Designing a minibinder against 7,8-dihydroneopterin aldolase

A surface that mixes oily and polar groups poses a chemical problem: a binder must cover the nonpolar side chains without stranding the charges and hydrogen-bonding groups beside them. This site on 7,8-dihydroneopterin aldolase from Rhodospirillales is such a surface, with leucine, valine and proline lying among acids, a histidine and an arginine.

Target sequence: MPAAMNKLFSQVTRPSARVLPGRALARLFVRDMELLAVVGIYDHEKTVPQRIRVSLDLHVLDRVGPKRDEIADVVSYEEAVETVRGIVGAGHVNLLETLAERIAAALLADVRIRAVTVRIEKLDAFAEAASVGIEITRGQP

Starting binder sequence: GKEELYNFNFNGYKIKIYKDEDGYIVYVYKDGKEYKHKFSEEEFKQKEKSFERMRRESEEERRRR

A model of the two together, with the target as the first chain:
Amino acid sequence: MPAAMNKLFSQVTRPSARVLPGRALARLFVRDMELLAVVGIYDHEKTVPQRIRVSLDLHVLDRVGPKRDEIADVVSYEEAVETVRGIVGAGHVNLLETLAERIAAALLADVRIRAVTVRIEKLDAFAEAASVGIEITRGQP
Amino acid sequence: GKEELYNFNFNGYKIKIYKDEDGYIVYVYKDGKEYKHKFSEEEFKQKEKSFERMRRESEEERRRR
């Protein structure tokens, strides 16, 4: 018999610590955003822009119940994209991790964003690799 | 002889690319300074998508003026 017969009404269930879908956090993302960046330690990398790929996962507080259709009331993937553009375009950095940390810190300035994952890849570094890169996850204190 | 292939501007960089006998020479101008980098054929081919994207963005920026 299927397990449905085991759901008798008198059973004490586990504590109600389960996370309900969409109640605690929502996931906002930007996938595979290709940019030009001046990044790296080789002499040509310090001055010659190269293709990078940035991906973001933002875990944001999910708003409960029917709410206003207002842009000011939600975390915006457009603002996240502009944050990436601004940081990547601000000049040369040696390490992809430096860009990733700056992007994570800038995004976490909005307290509604509880955690971010930032992945940054160089697309043209090695002929035999589709990419090389770093991925970090950072959260609110 | 080297042959100039590309001459474009991107995000405050001026970039000139020349074909040489054994590869490519890339000049980058930024903040009043000139940088010169030599690339083999293989190295340039590995980076050509980056240069193509830079050229495309430069042309798009020019059209918006």
């Amino acid at each position: 018999m299927p397990a449905a017969m085991n759901k008798l009404f008198s059973q004490v269930t586990r504590p109600s610590a389960r996370v309900l879908p969409g109640r605690a956090l929502a996931r906002l993302f930007v996938r595979d955003m290709e940019l030009l960046a001046v990044v790296g330690i080789y002499d040509h990398e310090k001055t010659v822009p190269q293709r990078i790929r940035v991906s973001l996962d933002l875990h944001v507080l999910d708003r409960v119940g029917p709410k206003r259709d207002e842009i000011a009331d939600v975390v915006s993937y457009e603002e996240a994209v502009e944050t990436v553009r601004g940081i990547v375009g601000a000049g040369h950095v040696n390490l992809l991790e430096t860009l990733a940390e700056r992007i994570a810190a800038a995004l976490l300035a909005d307290v509604r964003i509880r955690a971010v994952t930032v992945r940054i890849e160089k697309l043209d570094a090695f002929a035999e690799a589709a990419s090389v890169g770093i991925e970090i996850t950072r959260g609110q204190p | 002889g080297k042959e100039e292939l590309y001459n474009f501007n991107f995000n405050g960089y001026k970039i000139k690319i020349y074909k040489d006998e054994d590869g490519y020479i890339v000049y980058v101008y930024k903040d009043g300074k000139e940088y010169k980098h030599k690339f083999s054929e293989e190295e340039f081919k590995q980076k050509e998508k980056s240069f193509e994207r830079m050229r495309r963005e430069s042309e798009e920026e020019r059209r918006r003026r």

Structures and outcomes alike come from computer prediction, not from an assay.

The 65-residue binder meets the site with four strands and a helix. Its strands cover target Leu36, Val38, His44 and Thr47 through Pro49, while its helix also reaches target Glu34, Arg51 and Asp124. Each variant is made from, and compared with, the best design so far. Residues belong to the binder unless identified as the target's.

The first variant combines V28R and K49M, and is predicted to destabilize the complex greatly. Originally Val28 rests against target Thr47, and Lys49 lies along target Arg51 despite their like charges. The variant cannot be placed reliably, so its contacts are unknown. A long, charged arginine may fit poorly in the small valine's place, but either edit could be responsible.

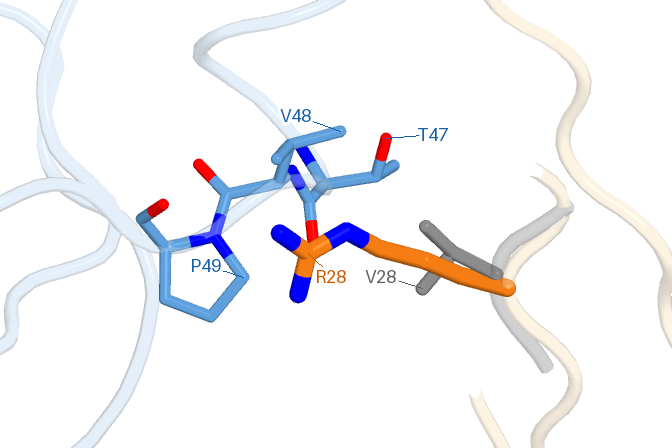
V28R overlaid on the earlier pose near target Thr47, Val48 and Pro49, with the old side chain gray, the new one orange and target residues blue. The close-ups each come from a single predicted structure, whose polar contacts are dashed; the text follows the consensus of the predictions, so the two can differ.

Pairing Y13W with F39L is also predicted to destabilize the complex severely. These strand residues ordinarily meet target Val38 and His44, respectively. No dependable arrangement emerges, so it is only a guess that enlarging one ring and removing another spoils the sheet's fit.

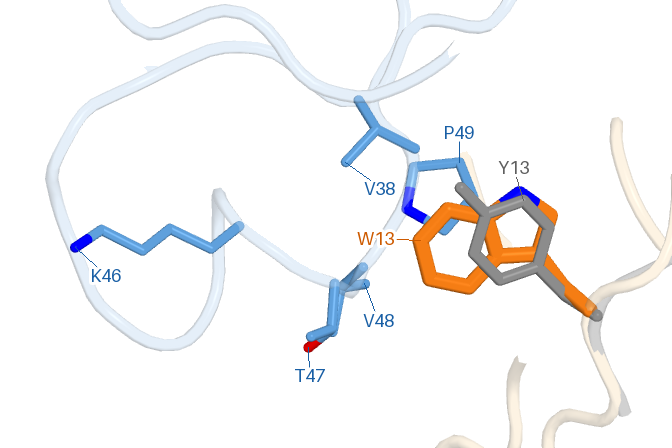
Y13W overlaid on the earlier pose, with target Val38 and Lys46 through Pro49.

With V28K, F39Y, K47F and K49H, the prediction is again a large destabilization. The original residues touch target Thr47, His44 and Arg51, with Lys47 only grazing the surface; where their replacements sit is uncertain. A positive charge at position 28 is a recurring suspect, though it is not tested alone. The starting binder remains the best design so far.

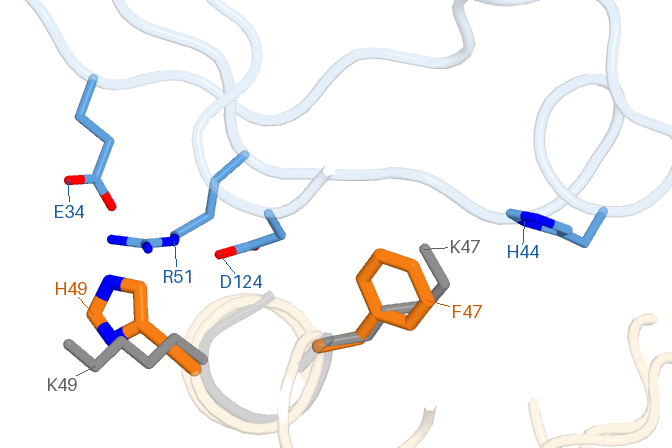
K47F and K49H overlaid on the earlier pose, with target Glu34, His44, Arg51 and Asp124.

Together, F10W, Q46R, R53M and E57Q are predicted to stabilize the complex. On the first strand, Trp10 covers target Leu36 and Pro49 as phenylalanine does, but with a broader ring. In the helix, Met53 gives up arginine's salt bridge and backbone hydrogen bond to target Glu34, yet extends its packing to target Leu35 and Arg51. Arg46 trades contact with target Asp124 for target Phe126, and Gln57 stays peripheral. Better nonpolar coverage is a plausible explanation, and all four edits are carried forward.

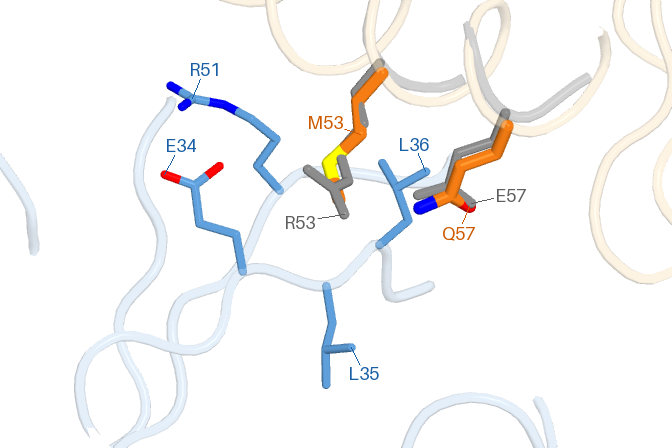
R53M and E57Q beside target Glu34, Leu35, Leu36 and Arg51.

The next variant, Y13T with S50W, is predicted to destabilize the complex. Threonine loses the tyrosine's contact with target Val38. Ser50, in the helix, hydrogen-bonds to target Asp124 and the backbone of target Arg51, whereas tryptophan bonds to the backbone of target Pro49. Arg46 and Phe51 also lose contacts, suggesting that the bulky ring displaces the helix.

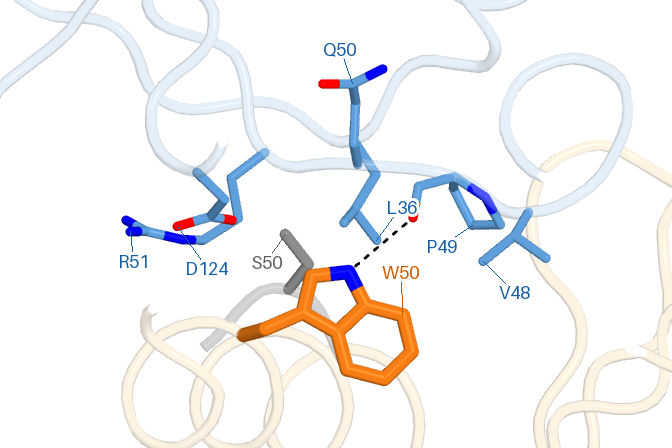
S50W among target Leu36, Pro49, Gln50, Arg51 and Asp124.

Introducing K47R and S58A stabilizes the predicted complex. Lys47 simply leans on target His44, while arginine hydrogen-bonds to it and reaches target Gln50 and Asp124. Its broad, flat guanidinium group probably suits this polar patch. Position 58 makes no lasting contact, although alanine may favor the helix. Both edits are kept.

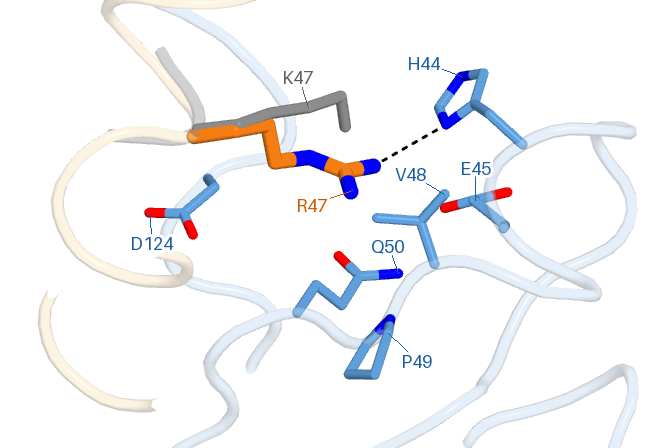
K47R with target His44, Gln50 and Asp124.

H37K and Q57V are predicted to destabilize the complex. His37, on the fourth strand, touches target Asp43, His44 and Val48 and hydrogen-bonds to target Thr47. Lysine retains only the histidine contact, so a flexible chain seems a poor substitute for the compact polar ring. Position 57 merely brushes target Leu36 either way.

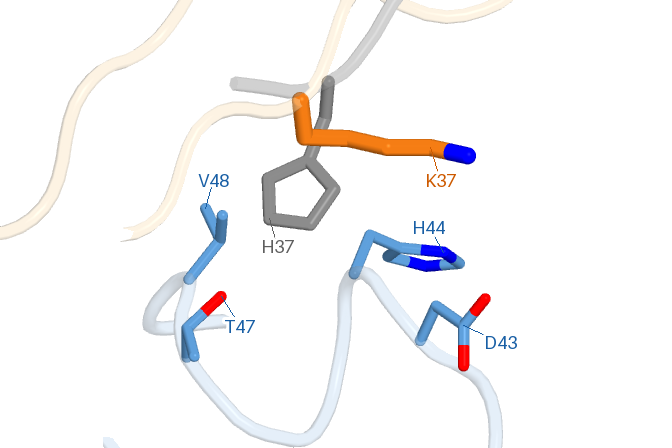
H37K with target Asp43, His44, Thr47 and Val48.

R47Y with E52D leaves predicted stability essentially unchanged. Tyrosine preserves the hydrogen bond to target His44 and the contact with target Gln50, which may matter more than arginine's charge. Neither acid at position 52 engages the target consistently. The edits are not adopted.

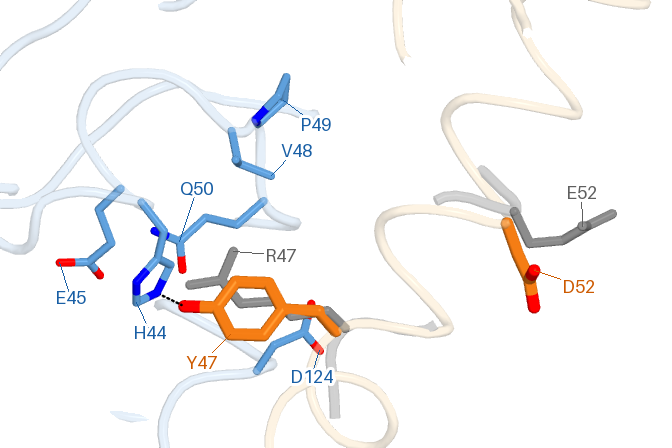
R47Y and E52D, shown with target His44, Gln50 and Asp124.

The variant carrying E43L and R65Q is predicted to stabilize the complex. Glu43 has no regular partner, but leucine at this helix position settles against target His44, and Phe39 gains contact with target Val48. The leucine plausibly extends the packed surface, since the terminal residue 65 makes no lasting contact before or after. This becomes the best design so far.

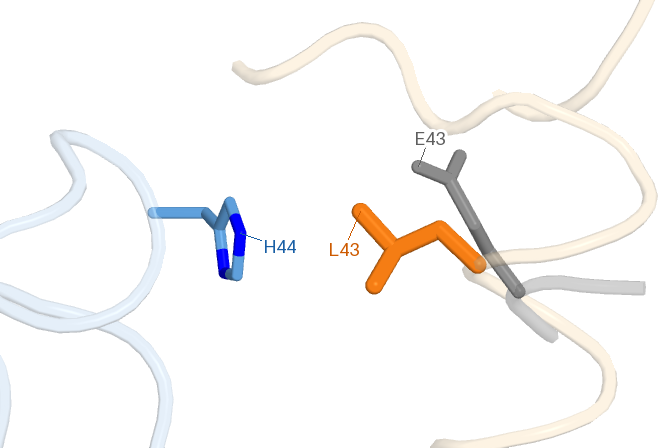
E43L beside target His44.

Four helix edits, R47Q, K49F, S50E and M53H, are predicted to destabilize the complex sharply. They replace residues that hydrogen-bond to target His44, Arg51 and Asp124 and cover target Glu34 through Leu36. Glutamate at position 50 might crowd and repel target Asp124, but there is no trustworthy structure to confirm this.

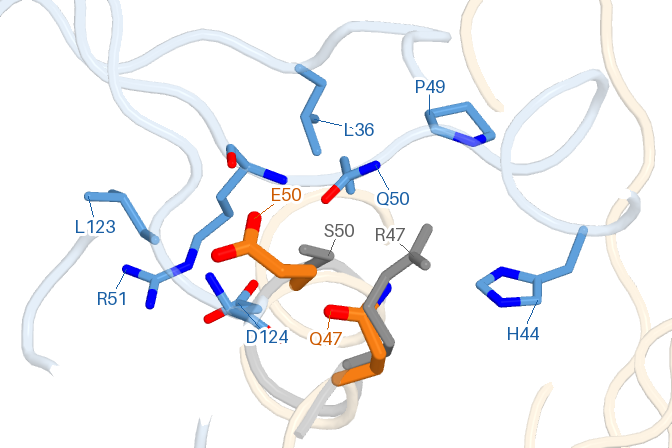
S50E and R47Q overlaid on the earlier pose, with target His44, Gln50, Arg51 and Asp124.

For R46V with R47F, the prediction is destabilization. Arg46 now hydrogen-bonds to the backbone of target Ala125, and Arg47 to target His44. Both replacements still touch the target, but neither side chain can form such a bond. Given that tyrosine is tolerated at position 47, lost hydrogen bonding is a likelier cause than the ring itself.

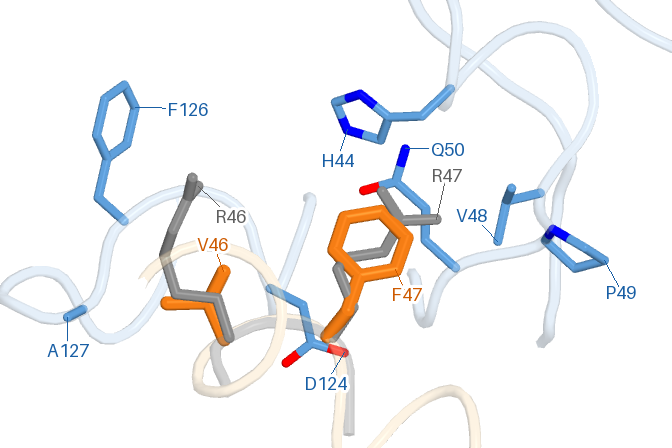
R47F and R46V with target His44, Val48, Gln50, Asp124, Phe126 and Ala127.

Combining W10Y, Y13F, H37L and Q57F is predicted to destabilize the complex. The rings at positions 10 and 13 keep their partners, and Phe57 makes fuller contact with target Leu36. Leu37, however, loses the hydrogen bond to target Thr47, and positions 28, 37 and 39 all release target Val48. This again suggests a role for His37, without isolating it.

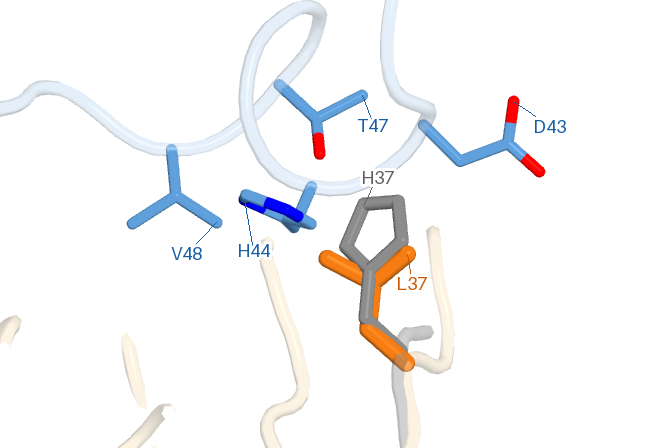
H37L with target Asp43, His44, Thr47 and Val48.

W10Q and V28S likewise destabilize the modelled complex. Glutamine hardly reaches target Leu36 and leaves target Pro49, both of which tryptophan covers. Ser28 exchanges packing against target Val48 for a hydrogen bond to the backbone of target Thr47. That bond apparently cannot repay the lost nonpolar contact.

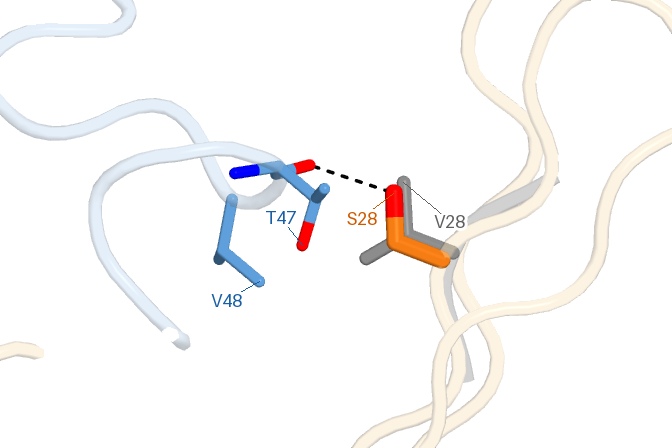
V28S beside target Thr47 and Val48.

A variant with F51M and M53R is predicted to destabilize the complex. Arg53 recovers its salt bridge and hydrogen bond to target Glu34 but loses methionine's contacts with target Leu35 and Arg51. Met51 only skims target Val48, where the phenylalanine ring rests fully. Packing appears to outweigh the restored charge pair, though the two edits cannot be separated.

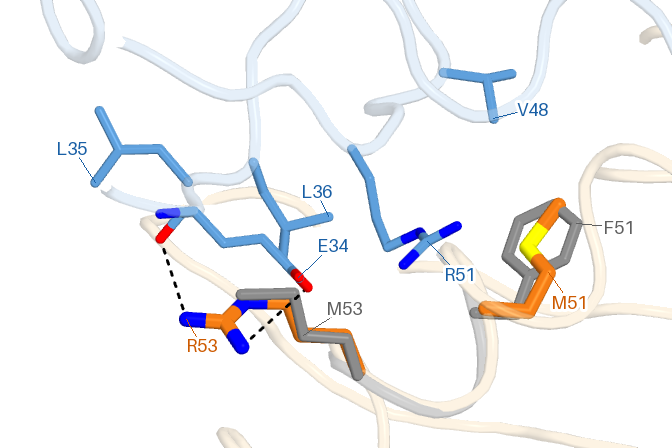
M53R and F51M with target Glu34, Leu35, Leu36, Val48 and Arg51.

When F51M accompanies V28F instead, destabilization is again predicted. Met51 once more falls short of covering target Val48. Phe28 spreads across target Thr47, Val48 and Pro49, but Tyr13 loses target Val38 and Pro49, so the larger ring may gain its contacts at a neighbor's expense.

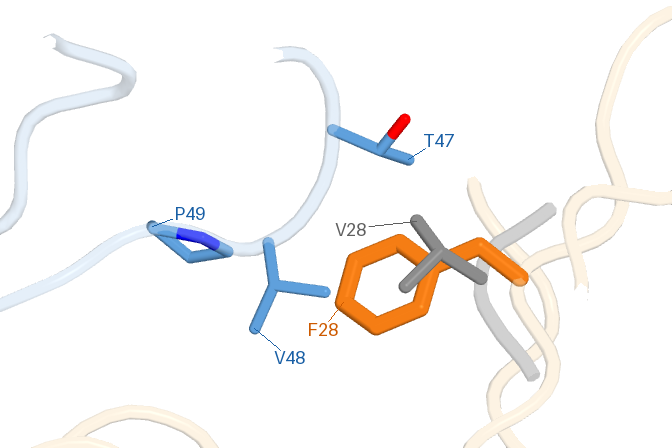
V28F with target Thr47, Val48 and Pro49.

R46W and K49D are predicted to destabilize the complex. Asp49 turns the like-charge pairing with target Arg51 into a salt bridge, but sits near the negative target Asp124. Trp46 touches target Ala127 while giving up arginine's bond to target Ala125 and contact with target Phe126. The new repulsion, the lost contacts or both may outweigh the salt bridge.

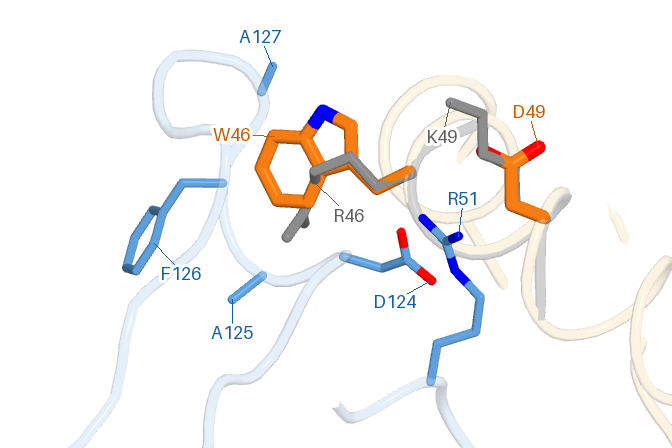
R46W and K49D with target Arg51 and Asp124 through Ala127.

The best design overall carries F10W, E43L, Q46R, K47R, R53M, E57Q, S58A and R65Q. Together these are predicted to stabilize the complex greatly relative to the start, with a confidently modelled interface.

Final binder sequence: GKEELYNFNWNGYKIKIYKDEDGYIVYVYKDGKEYKHKFSEELFKRREKSFEMMRRQAEEERRRQ

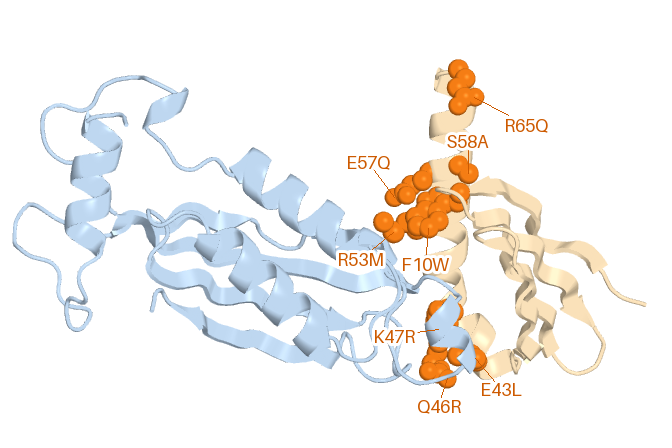
The final complex, with the target pale blue, the binder pale orange and side chains that differ from the start as orange spheres.

Because every variant combines edits, preferences at single positions remain inferences. The predictions favor nonpolar cover for target Leu36, Val38, Val48 and Pro49: aromatic rings at binder positions 10, 13, 39 and 51, a compact valine at 28, and methionines at 53 and 54. Leu43 and Tyr35 extend this cover to target His44 and Thr47.

They also favor well-placed hydrogen bonds: His37 to target Thr47, Arg46 to the backbone of target Ala125, arginine or tyrosine at 47 to target His44, and the small Ser50 to target Asp124 and the backbone of target Arg51. They disfavor charge or bulk at positions 28 and 50, nonpolar replacements for these hydrogen-bonding side chains, and salt bridges gained while packing or hydrogen bonds are lost nearby.